# Editing a nanobody against a Micromonospora flavin reductase

The target is a flavin reductase from Micromonospora, possibly a single domain of it: MWTCDACGRDWPCPATRATPTDAARRATLIPEFSRITRRAIRDLRGRPGGPDPIAIVRRFLWFLPLTDEEARAVALRLR

The binder starts as this nanobody: EVQLLESGGGLVQPGGSLRLSCAASGRPISDYDIAWFRQAPGKERELVSEIEWDGSIDYADSVKGRFTISRDNSKNTLYLQMNSLKPEDTAVYYCNALLLSTSGAFNYWGQGTLVTVSS

This is the structural model for those sequences.
Amino acid sequence: MWTCDACGRDWPCPATRATPTDAARRATLIPEFSRITRRAIRDLRGRPGGPDPIAIVRRFLWFLPLTDEEARAVALRLR
Amino acid sequence: EVQLLESGGGLVQPGGSLRLSCAASGRPISDYDIAWFRQAPGKERELVSEIEWDGSIDYADSVKGRFTISRDNSKNTLYLQMNSLKPEDTAVYYCNALLLSTSGAFNYWGQGTLVTVSS
């Protein structure tokens, strides 16, 4: 589920996450990836106080210029 | 950018009903993923129900069939109808608005409204 079928690495693939995005591309990604991030936090969380939800936000919302404070707020809201 | 003010909390007997309101100002609630959270003493804040910006609705398993989330965009207000209340529903209920944008994340909380379910 959270592995890329094409390359076998963690999804989204590192090559995808390394590709620059412009503002128009980011706007198209936001609706889909906000839902994906919610699902990922639920699926990857494990236990109460378990895996780092901030890391999950960074992984699945990589294309947004989130500050550390913003990433924490998103992670707390979506957990 | 958006300010949220909850109301409607109070003391109610088990089996009773309450309706919570969250009045928003500054920006339309239709721009946000909007939600009710609750926090019981000594527990972590938990999602109760949400309406995503596209209108999709979700409920925590513990409240399905008893609680109904709704919004009135013309009044810029989010509602939570709570029926068949149980002592386990006792908590401070918070309204939350989240907007992800190309420039960052915007996350807003209300001050909370206390709901006590006790005989």

The site is mostly helical. It combines the target's arginines R26, R35, R38, R42, R77 and R79 with nonpolar residues such as A23, A27, I30, L61, A73 and V74, plus the acidic E70.

Nothing here was measured in a lab: the structures are predicted, and each outcome reflects how a model rates the interface. Every round edits the best nanobody so far, called the parent. Numbering runs sequentially along each chain and follows no antibody scheme.

## 1. What do L100S and T102L do in CDR3?

The variant comes out behind in the prediction. In the parent, L100 rests against target L61 and V74, and T102 against target A23, R26 and A27. Serine gives up nonpolar surface while leucine adds bulk. Either could hurt, and the variant has no reliable pose to tell them apart.

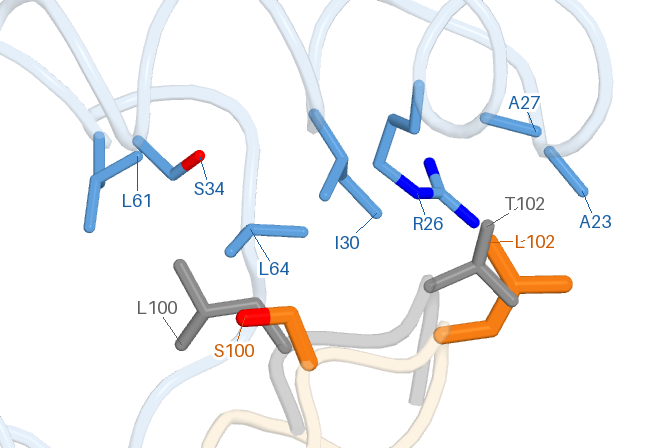
L100S and T102L laid onto the parent's pose, with old side chains gray, new ones orange, and target residues including A23, A27 and L61 blue. Throughout, dashed lines are the polar contacts of just the one model drawn; the discussion ignores those that don't recur across predictions.

## 2. How do E52L and N96D fare?

Predicted affinity is about unchanged, and the parent stays. Its E52, in CDR2, forms a salt bridge with target R35, while N96, in CDR3, hydrogen-bonds to target R77. Leucine cannot keep that bridge, but aspartate could suit an arginine. The effects may cancel or both be small, as the new pose is uncertain.

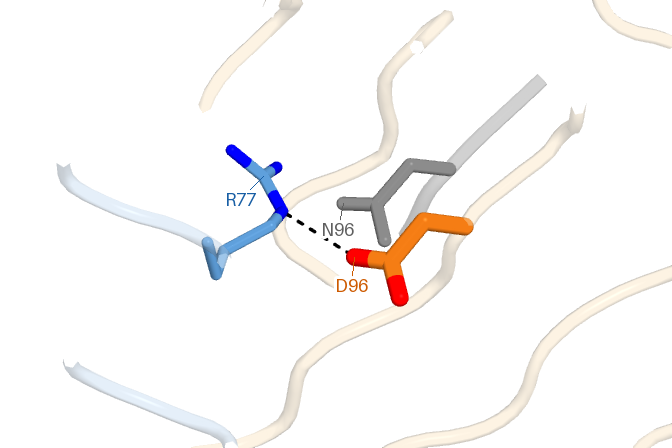
N96D beside target R77.

## 3. What about E52Y, N96M and S103P?

Together they lower predicted affinity. Tyrosine removes the charge facing target R35, methionine removes the amide that bonds to target R77, and proline constrains CDR3 where it grazes target P65. The model cannot place this variant confidently, so all three remain suspects.

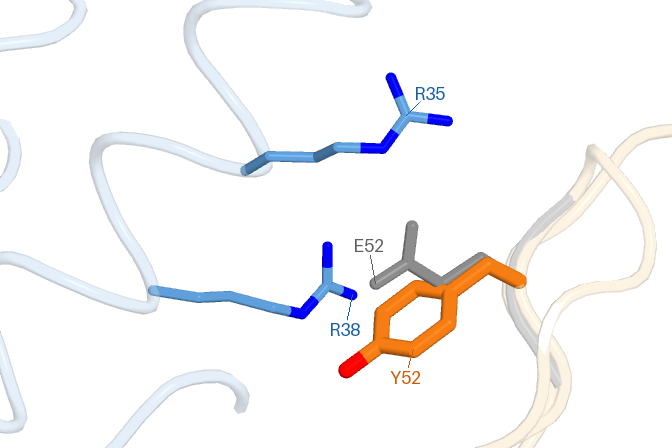
E52Y laid onto the parent's pose, near target R35 and R38.

## 4. What happens with E52R and N107W?

This pair falls behind the parent in the prediction. Arginine would put a positive charge opposite target R35, and tryptophan is much larger than the CDR3 asparagine lying against target A73. Repulsion and crowding are plausible, though no dependable pose confirms either.

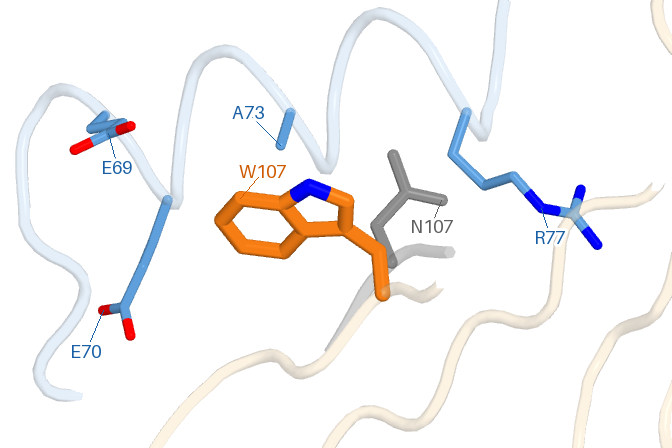
N107W near target E69, E70, A73 and R77.

## 5. Where do N96M, L100F and G104E leave the design?

They leave it with lower predicted affinity. Methionine again removes the group that bonds to target R77, and phenylalanine puts a rigid ring where leucine meets target L61 and V74. G104 skims target L66 and E70, so glutamate there might be repelled. The variant's own contacts are unresolved.

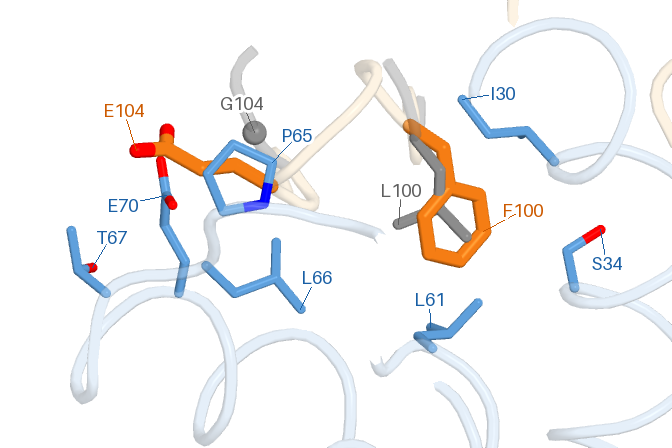
L100F and G104E laid onto the parent's pose, near target I30, L61, L66 and E70.

## 6. What comes of D33A, T102N and A105D?

The parent stays ahead in the prediction. Alanine cannot form the salt bridge between D33, in CDR1, and target R38. Asparagine brings a more polar group toward target A23 and A27, and aspartate adds an acid near target E70. Without a trustworthy pose, these are only candidate causes.

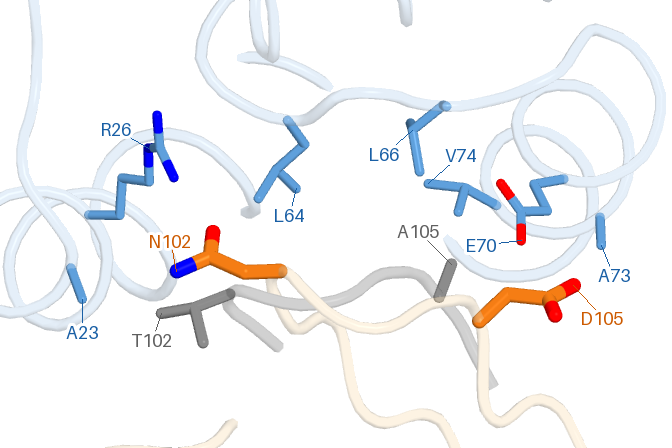
T102N and A105D with target A23, R26, E70 and V74.

## 7. Do W53S and S101G change anything?

Hardly: the prediction is about level, and the parent is kept. Its W53, in CDR2, leans on target P31, while S101 only brushes target I30 and L64. The new pose is unclear, but losing so large a ring at no evident cost suggests that it contributes little.

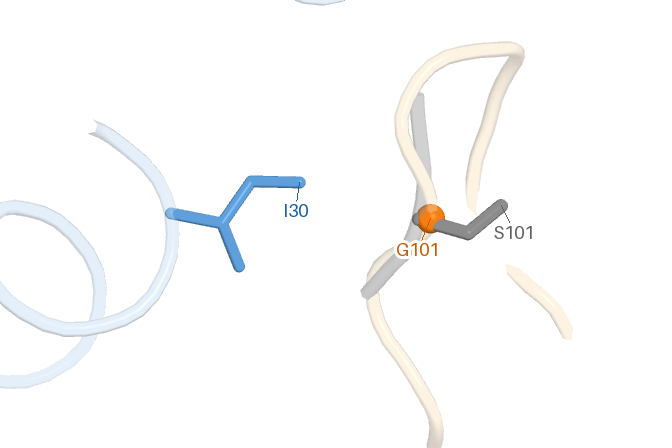
S101G beside target I30.

## 8. How do D33L, W53E and T102V compare with the parent?

They come out ahead in the prediction, and all three carry forward. Position 33 trades its salt bridge with target R38 for a backbone hydrogen bond to target R77. E53 now pairs with that same R38 and lies against target S34 and R35, so the acid has in effect moved from CDR1 to CDR2.

V102 keeps threonine's contacts with target A23, R26 and A27, where a methyl may suit the alanines better than a hydroxyl. Elsewhere, L100 gains target I30 and A105 gains target E70, while D54 loses its bridge to target R35. No single edit can take the credit.

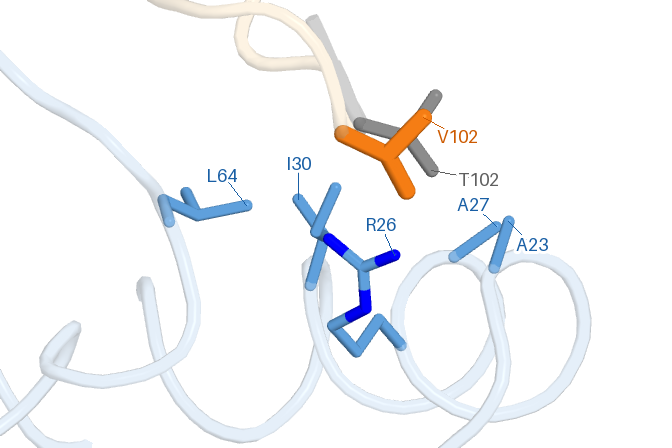
T102V among target A23, R26, A27, I30 and L64.

## 9. What follows from E53D and V102T?

Predicted affinity drops below that of the new parent. Aspartate keeps the charge but is shorter, so it may reach target R38 less easily. Threonine returns a hydroxyl to the patch at target A23 and A27. Both readings are inferences, since the model settles on no clear pose.

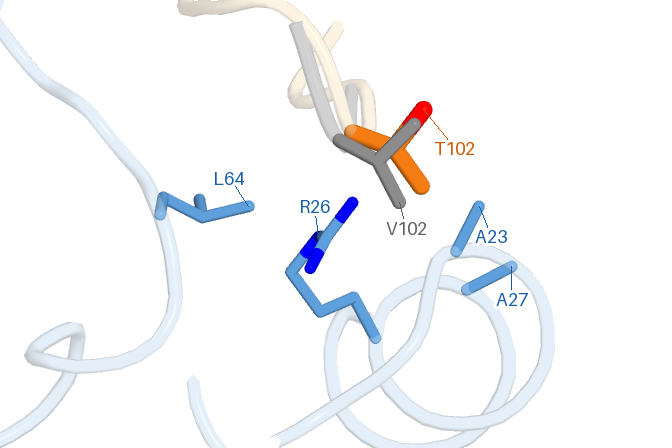
V102T near target A23, R26, A27 and L64.

## 10. What do E52Q, E53L and N96V do together?

They put the variant far behind in the prediction. In the parent, E52 rests against target R38, E53 forms a salt bridge with it, and N96 bonds to target R77. Removing both acids and the asparagine probably leaves these arginines short of partners, although the resulting pose is unreliable.

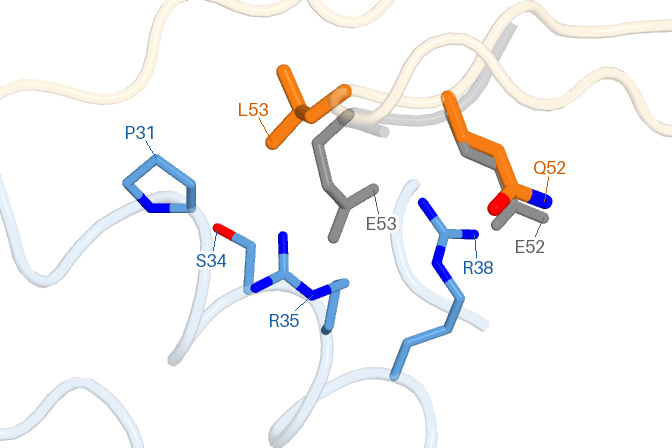
E52Q and E53L laid onto the parent's pose, by target P31, S34, R35 and R38.

## 11. How does CDR3 respond to L100P and N107Q?

Predicted affinity is much lower. The parent's L100 sits among target I30, L61 and L64, and N107 touches target A73. Proline would shorten the reach into that hydrophobic patch and restrict the backbone, while glutamine lengthens the side chain at 107. No firm pose shows which matters more.

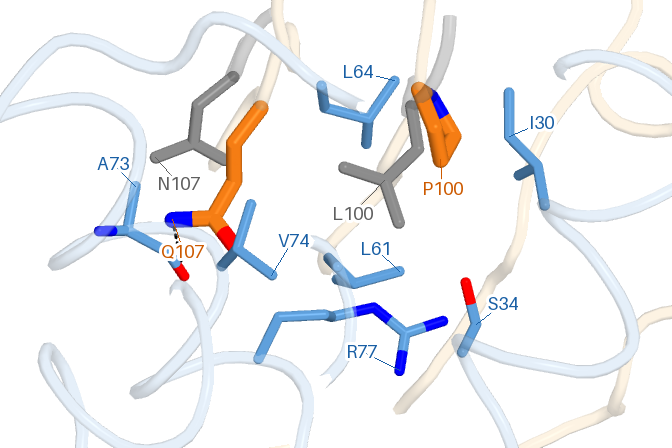
L100P and N107Q with target I30, L61, L64 and A73.

## 12. What is the effect of N96S and S101N?

The design lands well behind its parent in the prediction. Serine may be too short to keep the hydrogen bond from N96 to target R77, and asparagine puts a larger polar group near target I30 and L64. The variant cannot be placed with enough confidence to check either idea.

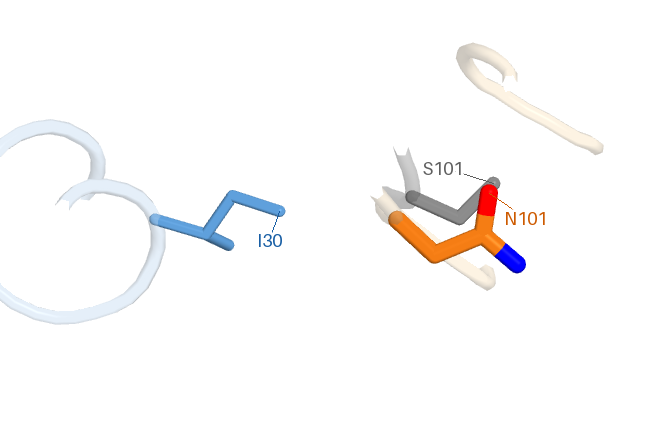
S101N next to target I30.

## 13. How do E53S, V102T and S103G play out?

The result is lower predicted affinity. S53 loses the salt bridge to target R38 and merely grazes target P31. T102 still meets target R26 but no longer A23 or A27. G103 lightly touches target E70, while A105 loses its contact there. The losses at 53 and 102 are plausible causes, though neither is isolated.

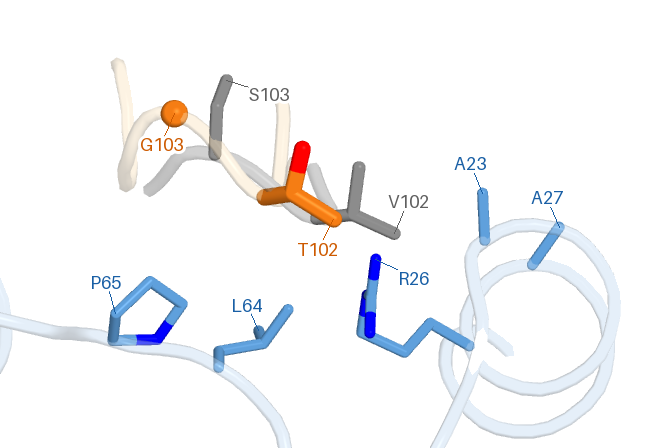
V102T and S103G near target A23, R26, A27 and P65.

## 14. What do S103D and A105R bring?

They bring a large fall in predicted affinity. S103 has no steady partner in the parent, and A105 lies against target E70. Arginine might seem a natural match for that acid, but there may be room only for a small residue. The new aspartate could also be responsible, and the pose is too uncertain to say.

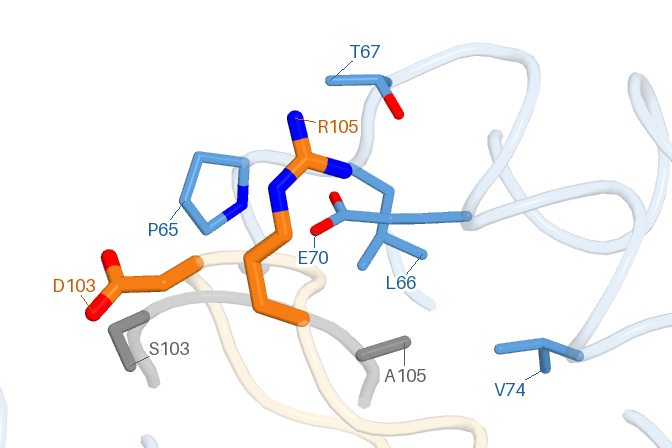
S103D and A105R laid onto the parent's pose, near target P65, L66, E70 and V74.

## 15. Where do L33A and S101G lead?

The variant finishes behind in the prediction. L33 bonds to target R77 through the backbone, which alanine could also do, and S101 makes only glancing contact with target I30 and L64. With no convincing new pose, the contacts do not explain this result.

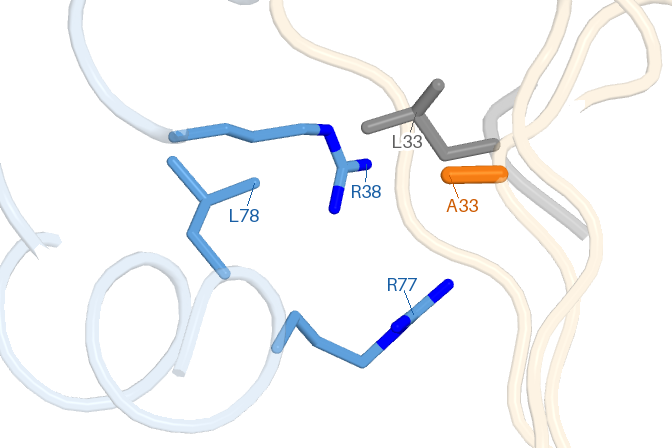
L33A near target R38, R77 and L78.

## 16. How does CDR2 respond to I51Y and E52I?

Predicted affinity is higher, and this becomes the parent. Y51 just reaches target R77, where isoleucine had no steady contact. I52 lies against target R38 as glutamate did, and framework F37 gains target L76. With E50 and E53 available to pair with target R38, position 52 may need only to pack, though either edit could drive the gain.

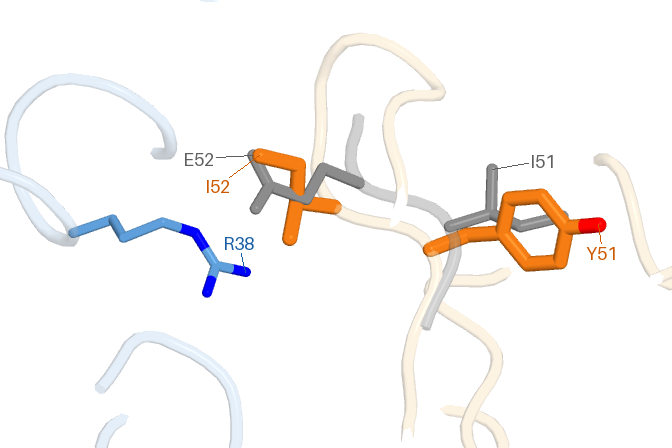
I51Y and E52I with target R38.

## 17. What happens with S101I and F106L?

This pair comes out far ahead in the prediction, and both edits are kept. Their own contacts do not explain it: I101 brushes target I30 and L64 as serine did, and position 106 has no steady contact before or after.

The changes appear elsewhere. E53 gains a hydrogen bond to target S34, L100 settles against that same serine, and L98 picks up target A73. The edits may act indirectly, by adjusting how CDR3 sits.

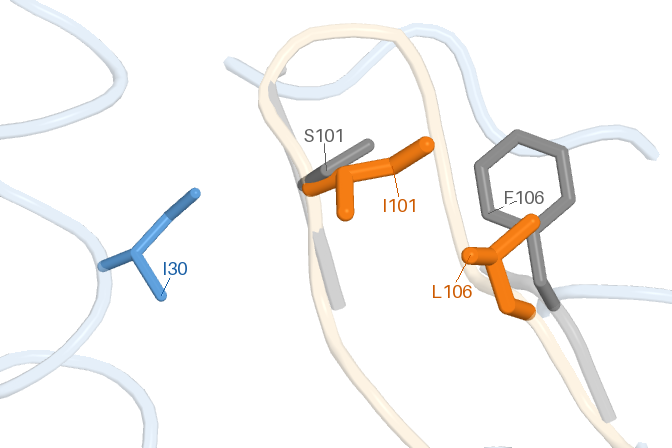
S101I and F106L with target I30.

## 18. How do L98F and I101S fare?

Predicted affinity falls sharply, so the parent stays. F98 meets target A73, V74 and R77 just as leucine did. A105 gains a backbone hydrogen bond to target E70, but E53 loses its bond to target S34, and L100 loses target S34 and V74. Those S34 contacts arrive and leave with I101, hinting that it supports them, although the bulkier F98 could also shift the loop.

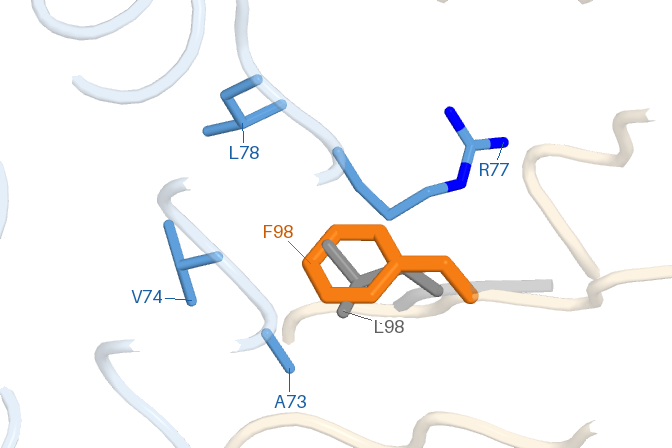
L98F among target A73, V74, R77 and L78.

## What this target wants from a binder

The best design comes from round 17 and is far ahead of the start in the prediction, with a moderately confident interface. It carries D33L, I51Y, E52I, W53E, S101I, T102V and F106L.

Its sequence is: EVQLLESGGGLVQPGGSLRLSCAASGRPISDYLIAWFRQAPGKERELVSEYIEDGSIDYADSVKGRFTISRDNSKNTLYLQMNSLKPEDTAVYYCNALLLIVSGALNYWGQGTLVTVSS

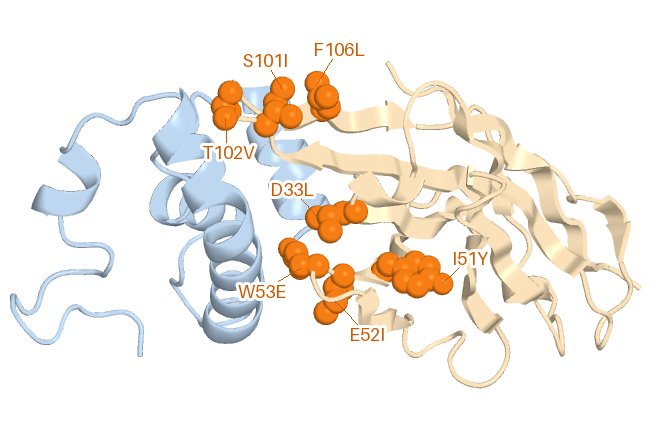
The final complex, with the target pale blue, the binder pale orange and the side chains that differ from the start as orange spheres.

The predictions favor well-placed polar partners for the target's arginines. Binder E50 forms salt bridges with target R38 and R77, E53 with target R38, and D58 with target R42. N96 hydrogen-bonds to target R77, and L33 adds a backbone bond to it. Not every nearby position needs an acid, as L33 and I52 show.

On the nonpolar surface, they favor aliphatic side chains in CDR3: L98 against target A73 and V74, L100 against target I30, L61 and V74, and V102 against target A23 and A27. Binder A105 and N107 cover target E70 and A73, while framework F37 and W109 meet target L76. The I101 and L106 pair is favored despite making little direct contact.

Designs fall behind in the prediction when they shorten or neutralize E53, put arginine at 52 or 105, replace L100, make V102 polar, or swap N96 for methionine, valine or serine. Each of those edits comes bundled with others, so these are patterns to avoid, with no single edit shown to be the cause.